# Designing a Minibinder Against an Algoriphagus DUF4440 Protein

The target, a DUF4440 domain-containing protein from Algoriphagus, posed a problem of mixed chemistry. Its site lay largely on β-strands, with aromatic side chains flanked by acidic and basic ones. A binder had to cover greasy rings without burying charged or polar groups unpartnered.

Target sequence: MITESELIRLSQEKFEKWEKSDLDSISNLFDDQGVLICSNGKPETKSEILEIVKSGSMALKNLHLQWAFARVYGNTGVVHGEGEITYAIKGEEHSGGLHFLDVWVEREGGWKLVSSHFNEPH

Starting binder, a helical protein of 93 residues: SRLSEEDIDAILRVLELVSELAERAGHKGIARSISRFERAFRAYARSSNPKEQAQNFFRNVLKRLRKSGSDSDDSRALRRLLEEVLEKLERIQ

In silico complex, binder last:
Amino acid sequence: MITESELIRLSQEKFEKWEKSDLDSISNLFDDQGVLICSNGKPETKSEILEIVKSGSMALKNLHLQWAFARVYGNTGVVHGEGEITYAIKGEEHSGGLHFLDVWVEREGGWKLVSSHFNEPH
Amino acid sequence: SRLSEEDIDAILRVLELVSELAERAGHKGIARSISRFERAFRAYARSSNPKEQAQNFFRNVLKRLRKSGSDSDDSRALRRLLEEVLEKLERIQ
């Protein structure tokens, strides 16, 4: 059974692999039906997420996690956290807080991200 | 291991005090961050193992305060309180 620390590590790995544009690792972390939702509310599918990372249209850098809590419900895990990050949208850089909620599900091939929300904390 | 109800209540009370003191000291961004953590801690402390995350949070706040360079009476009191909280958390088994 996955631990809370291991779930938090998975969410941190997501940000680390995004920073490095490691498409194979990101593809492995996201469930085939997984979605990312940012401040505009538009869900991005796995193929759209991979294109975003490949093209650099949204780049994530230098996440410094300030806190995270994880809860395990059998084969489902939820990570809620906040940190400081630098990110770029279409080349425009922003630095500030990042609030995120990640939902992980255990599949035959490991734990997969089925939903991720990013937003700026208030 | 989970925190006792007594330890959770004590941490929540400290979070309220630290947030208020940060506000009085003029560290408004830090005060808001503490308030957000307090709400998350209140929501999750009984369904998770929050000790390490509380320790990490308080260490990060203390680091931010030291980087600010503020030496007001309120800022010194805030740093002292955070140091005391970290000492108490370290003693929880």

All structures and binding changes here were computed from modelled interfaces, and none was measured. Each step edited the baseline, meaning the best binder up to that point, and was compared with it.

## Step 1. Positions 36, 41 and 52

The variant with glutamine in place of Arg36, methionine in place of Phe41 and aspartate in place of Glu52 was predicted to bind far less tightly than the baseline. It could not be placed reliably on the target. In binder helix 2, Arg36 had formed a salt bridge with the target's Glu82, and Phe41 had rested on the target's Phe69; Glu52 had no lasting contact. Losing the charge or the ring could have mattered, but the effects were inseparable.

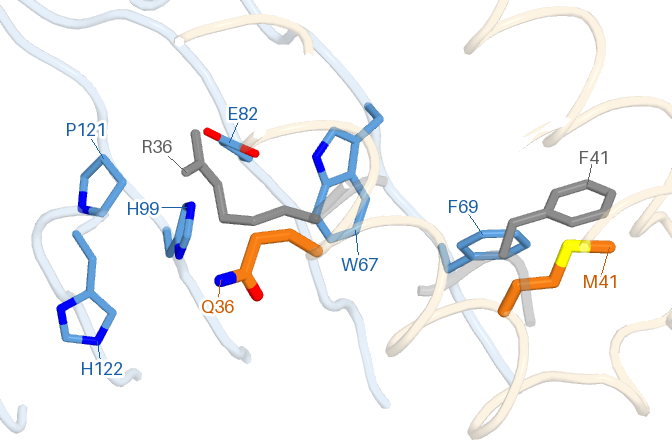
Glutamine for Arg36 and methionine for Phe41 near target Trp67, Phe69 and Glu82, with old side chains gray, new ones orange and target residues blue. Here and below, any dashes link polar atoms that lie close in one sampled model; a bond that most other predictions lack is treated as absent in the text.

## Step 2. Positions 41, 49 and 64

With valine in place of Phe41, valine in place of Asn49 and serine in place of Arg64, the binder came out behind the baseline in the predictions. Its position on the target was uncertain. Binder Phe41 had covered target Phe69, the backbone of Asn49 had hydrogen-bonded to target Glu4, and Arg64 had only grazed target Gln66. No single edit could be blamed.

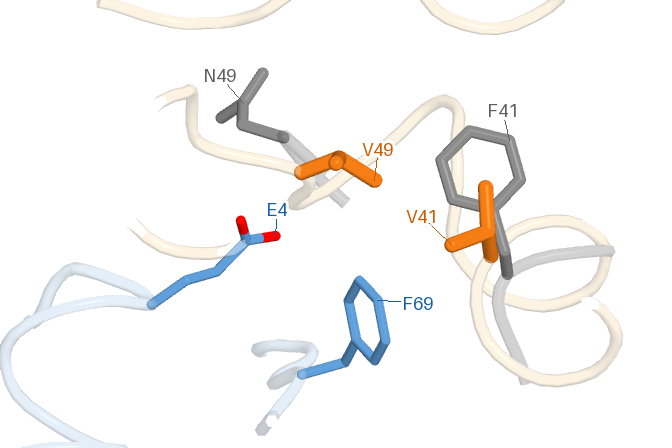
Valines for Phe41 and Asn49, with target Glu4 and Phe69.

## Step 3. Position 44

This edit put threonine in place of Tyr44, and the computed outcome was a decline. No dependable binding arrangement emerged. From helix 2, the tyrosine had lain against the target's Phe69, Arg71 and His80 and hydrogen-bonded to the histidine. Threonine also carries a hydroxyl, but probably lacked the reach and flat surface to span those residues.

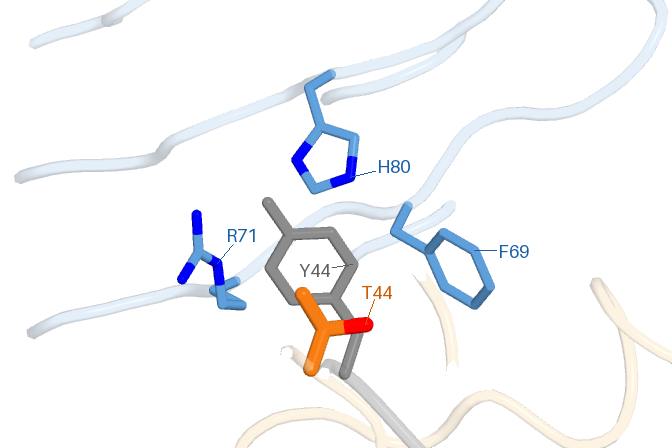
Threonine for Tyr44, with target Phe69, Arg71 and His80.

## Step 4. Position 49

Engineered into the baseline on its own, valine in place of Asn49 greatly tightened predicted binding. This loop position exchanged its backbone hydrogen bond to target Glu4 for nonpolar contact with target Ile8 and Phe69, a natural setting for valine. Binder Ser47 and Ser48 took up hydrogen bonds to Glu4, and the backbone of binder Ala43 gained one to target Arg71.

Val49 was carried forward. In hindsight, the loss in step 2 probably involved the other edits made there.

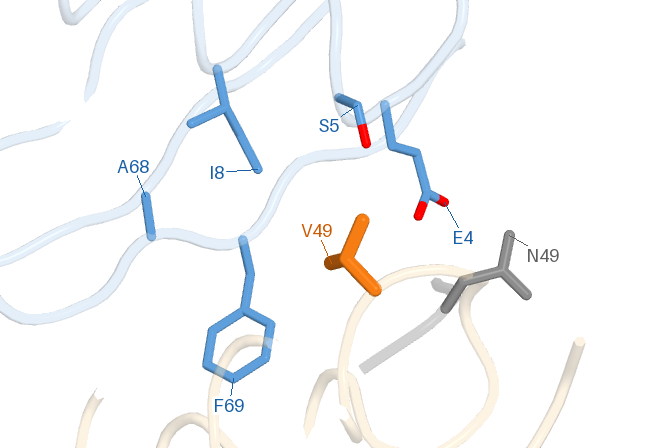
Valine for Asn49, with target Glu4, Ile8 and Phe69.

## Step 5. Position 53

Methionine in place of Gln53 was likely a large setback. From helix 3, the glutamine had hydrogen-bonded to the backbone of target Ala68 while touching Ala68 and Phe69. Methionine extended the contact to target Trp67 but lost that bond, and binder Ser47 and Ser48 let go of target Glu4. Extra nonpolar contact apparently could not replace a polar partner for the strand's backbone.

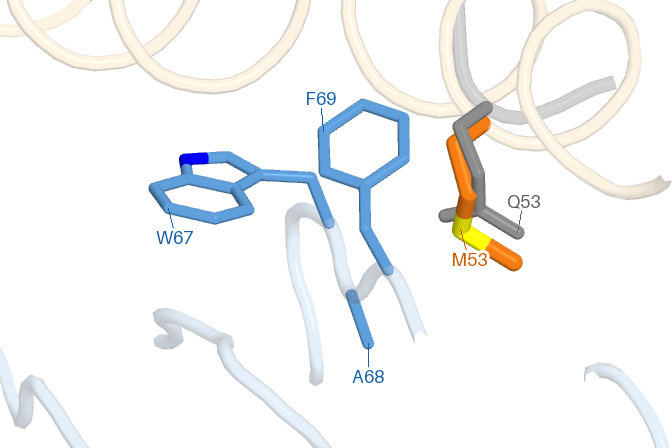
Methionine for Gln53, with target Trp67, Ala68 and Phe69.

## Step 6. Position 57

Taken alone, isoleucine in place of Phe57 was expected to bind much less tightly than the baseline. The model found no trustworthy placement for it. The phenylalanine, in helix 3, had leaned on the target's Trp67. Both side chains are hydrophobic, so the loss suggested that the ring's size or flat shape mattered.

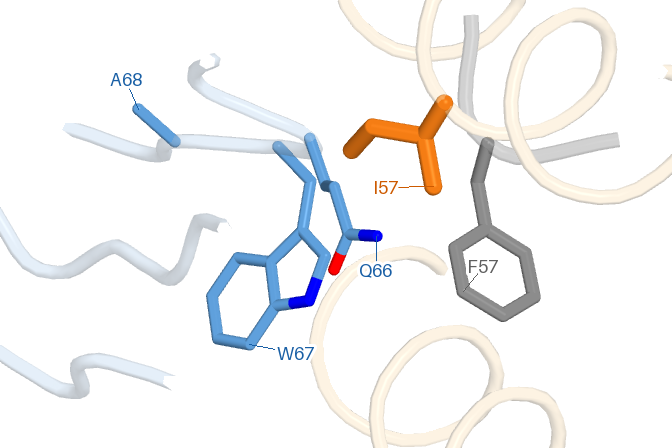
Isoleucine for Phe57, laid onto the earlier design's pose, near target Trp67.

## Step 7. Positions 36, 43 and 44

A binder with glutamine in place of Arg36, proline in place of Ala43 and phenylalanine in place of Tyr44 fell far behind the baseline in the calculations. Its docking was unresolved. Each helix 2 edit carried a risk: glutamine removed the charge facing target Glu82, proline could distort the backbone that bonded to target Arg71, and phenylalanine removed a hydroxyl near target His80. Their shares of the loss were unknown.

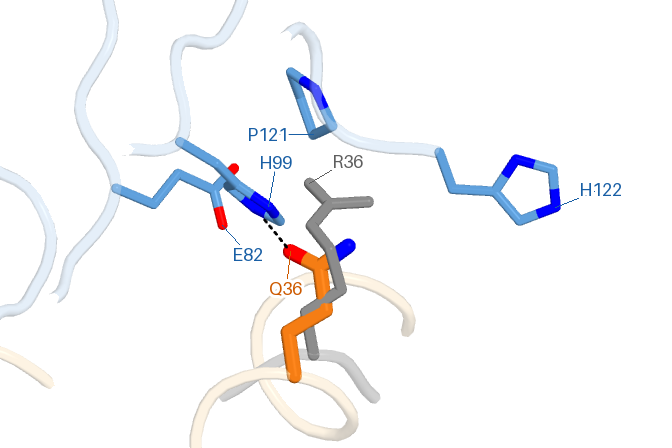
Glutamine for Arg36, with target Glu82, Pro121 and His122.

## Step 8. Position 56

The next edit was glutamine in place of Asn56, and the predicted result was a steep decline. In helix 3, the asparagine had merely brushed target Gln66, whereas the longer amide hydrogen-bonded to the backbone of target Leu65 and Gln66. However, binder Ser47 lost its bond to target Glu4, and binder Asn60 lost its bond to target His64. Making the new bonds may have shifted the binder unfavorably.

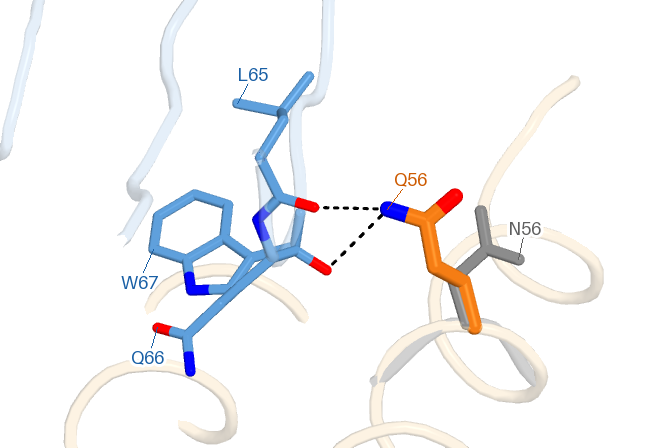
Glutamine for Asn56, with target Leu65, Gln66 and Trp67.

## Step 9. Position 88

Introduced into helix 4, glutamate in place of Lys88 sharply loosened modelled binding. Neither side chain had a lasting contact with the target, yet binder Ser47 parted from target Glu4 and binder Val49 from target Ile8. The contacts did not explain how a distant charge reversal had this effect.

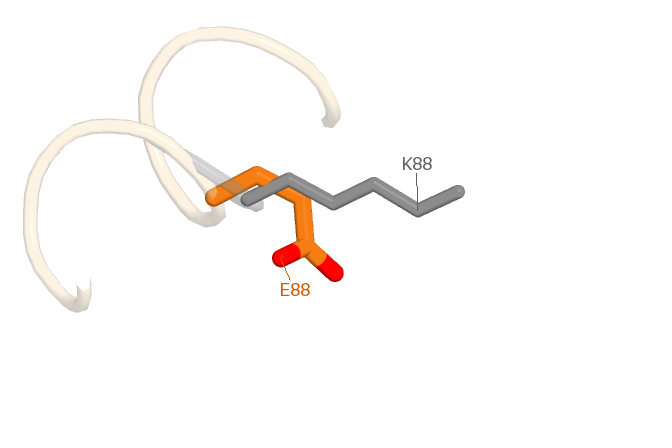
Glutamate for Lys88, with no target residue close enough to draw.

## Step 10. Position 32

Asparagine in place of Arg32 was likely a setback. Both residues only skimmed the target's His122 from helix 2. Binder Asn60 lost its hydrogen bond to target His64, but nothing at the edited position accounted for the result.

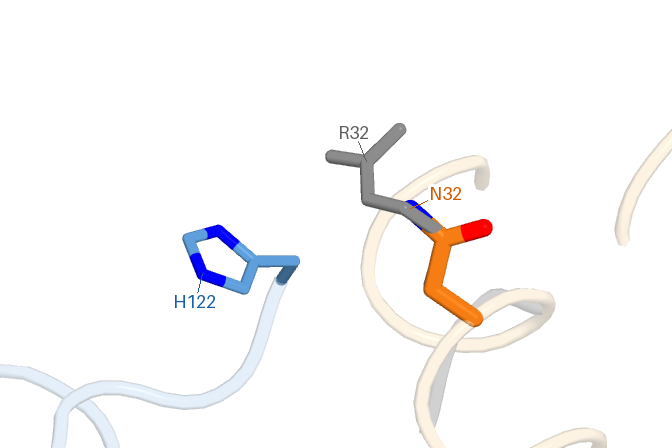
Asparagine for Arg32, with target His122.

## Step 11. Positions 37, 53 and 60

Taken together, tryptophan in place of Phe37, tyrosine in place of Gln53 and tryptophan in place of Asn60 were predicted to weaken binding greatly. No convincing complex was obtained. Binder Phe37 had sat against target Trp67 and Phe69, while Gln53 and Asn60 had hydrogen-bonded to target Ala68 and His64, respectively. Enlarging all of them may have crowded the interface as well as removing polar partners.

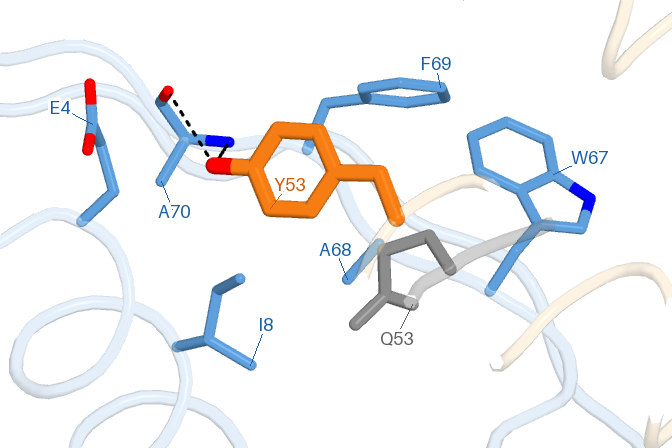
Tyrosine for Gln53, with target Trp67, Ala68 and Phe69.

## Step 12. Positions 36, 49 and 53

With methionine in place of Arg36, histidine in place of Val49 and leucine in place of Gln53, the binder came out far behind in predicted binding. Its orientation remained in doubt. The edits removed the charge paired with target Glu82, the valine against target Ile8 and Phe69, and the amide bonded to target Ala68. Any of these could have contributed.

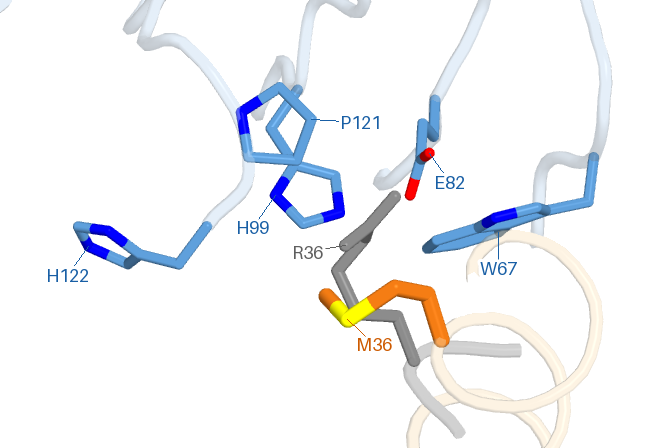
Methionine for Arg36, with target Glu82, Pro121 and His122.

## Step 13. Position 32

This edit put glycine in place of Arg32, and computed binding declined. Only a glancing contact with target His122 disappeared. Glycine and asparagine both lack arginine's charge and favor helices less, so either property might explain this step and step 10.

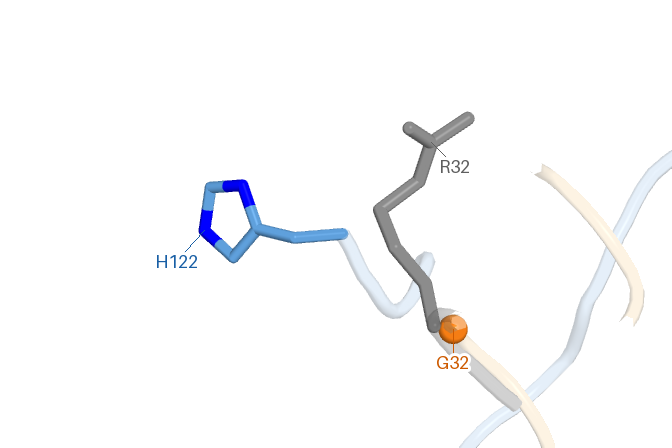
Glycine for Arg32, with target His122.

## Step 14. Positions 15, 32 and 92

Built into the baseline, alanine in place of Leu15, glycine in place of Arg32 and leucine in place of Ile92 greatly loosened predicted binding. None of the new residues held a target contact. The loss exceeded that from glycine alone, implicating the edit in helix 1, the one near the binder's C-terminus, or both. Disturbed packing within the binder was possible, but the contacts offered no explanation.

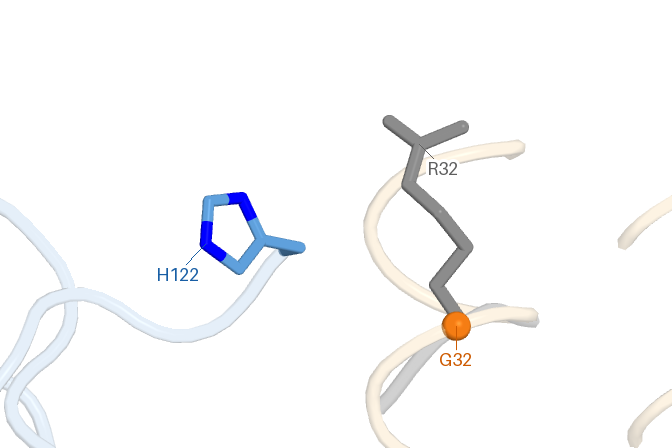
Glycine for Arg32 in the combined variant, with target His122.

## Step 15. Position 46

Aspartate in place of Arg46 was likely an improvement. The arginine, in the loop after helix 2, had no lasting target contact, whereas aspartate formed a salt bridge with the target's Arg71. Pairing opposite charges apparently outweighed the loss of binder Ser47's hydrogen bond to target Glu4. Asp46 joined Val49 in the baseline.

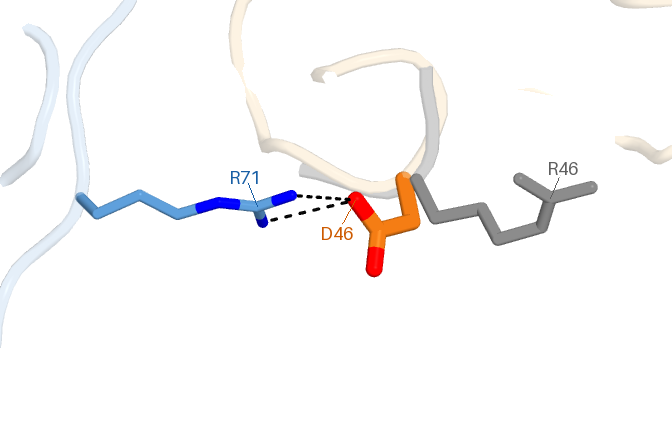
Aspartate for Arg46, with target Arg71.

## Step 16. Position 37

On its own, tyrosine in place of Phe37 was expected to bind less tightly than the baseline. The ring still met target Trp67 and Phe69, but binder Gln53 no longer lay against target Ala68. The added hydroxyl gained no hydrogen bond to the target and may have been an awkward fit among nonpolar rings.

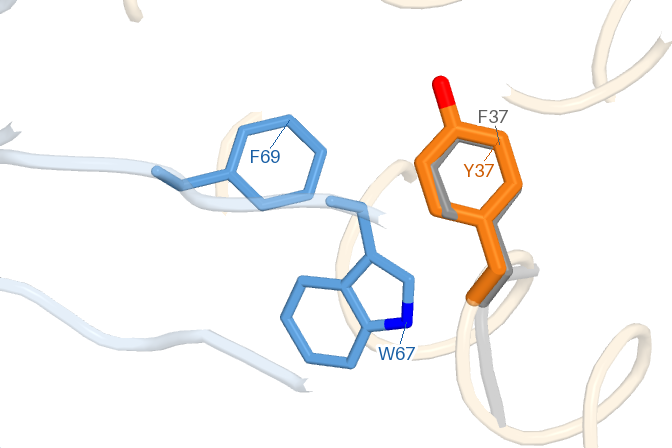
Tyrosine for Phe37, with target Trp67 and Phe69.

## Step 17. Position 53

Valine in place of Gln53 came out behind the baseline in the predictions. It kept contact with target Phe69 but lost target Ala68 altogether. Hydrogen bonds from binder Ala43 to target Arg71 and from binder Ser48 to target Glu4 also vanished, although binder Arg2 gained a salt bridge with Glu4. Like methionine, valine had no amide to offer the strand's backbone, a plausible shared cause.

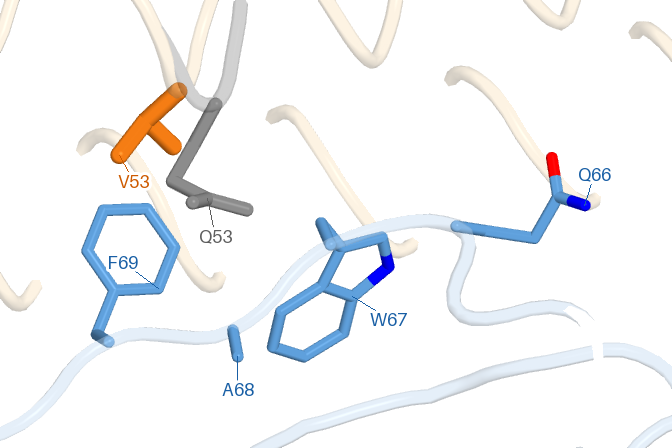
Valine for Gln53, with target Trp67, Ala68 and Phe69.

## Step 18. Position 50

The edit here was glutamate in place of Pro50, and the modelled outcome was a large decline. The proline, at the start of helix 3, had only lightly touched target Phe69. Glutamate hydrogen-bonded to target Ser5 but brought its negative charge close to target Glu4. Repulsion, the loss of proline's rigidity, or both may have been responsible.

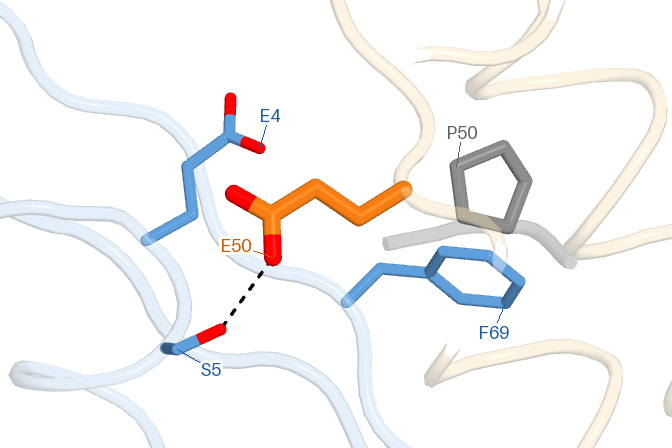
Glutamate for Pro50, with target Glu4, Ser5 and Phe69.

## Step 19. Positions 17, 48 and 56

Engineered in together, arginine in place of Leu17, glutamate in place of Ser48 and methionine in place of Asn56 tightened predicted binding. Binder position 17, in helix 1, stayed clear of the target. Glu48 kept the loop's backbone bond to target Glu4, lay against that residue and bonded to its backbone, despite their like charges. Met56 settled against target Leu65 and Trp67, where asparagine had only brushed Gln66, while binder Val49 lost contact with target Phe69.

Methionine suited those nonpolar neighbors, but no edit could be credited individually. All three were kept.

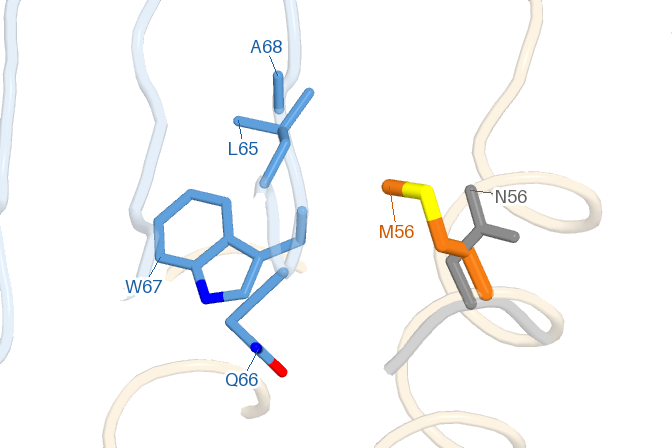
Methionine for Asn56, with target Leu65, Gln66 and Trp67.

## What the predictions favored

The design from step 19 was the best overall, carrying Arg17, Asp46, Glu48, Val49 and Met56. It was predicted to bind far better than the starting design, with a confidently modelled interface.

Final binder: SRLSEEDIDAILRVLERVSELAERAGHKGIARSISRFERAFRAYADSEVPKEQAQMFFRNVLKRLRKSGSDSDDSRALRRLLEEVLEKLERIQ

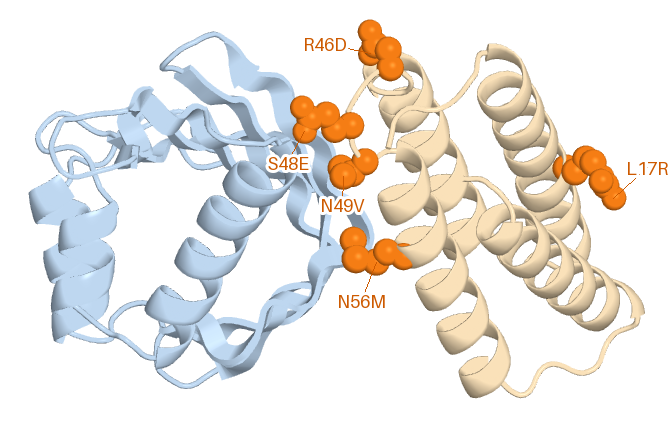
The final complex, with the target pale blue, the binder pale orange and side chains that differ from the start as orange spheres.

The predictions favored aromatic cover for the target's Trp67 and Phe69: phenylalanine at binder positions 37 and 57, and tyrosine at 44, which also reached target His80. Small Ala40 lay against the same pair of rings. Valine at 49 brought a large computed gain, although its contacts did not persist in the final model. Methionine at 56 fitted beside target Leu65 and Trp67, but was tried only in combination.

Around those rings, the predictions favored matched polar groups: binder Gln53 for the backbone of target Ala68, and Asp46 for target Arg71. The final model also paired binder Arg36 with target Glu82, Asn60 with target His64, and the backbone of Glu48 with target Glu4, though no step isolated these positions.

The predictions argued against replacing the rings at binder positions 44 and 57 with smaller branched side chains, adding a hydroxyl at 37, making 53 nonpolar, or placing glutamine at 56 or glutamate at 50. They also favored keeping Arg32 and Lys88, a reminder that residues with little or no target contact were not necessarily free to change.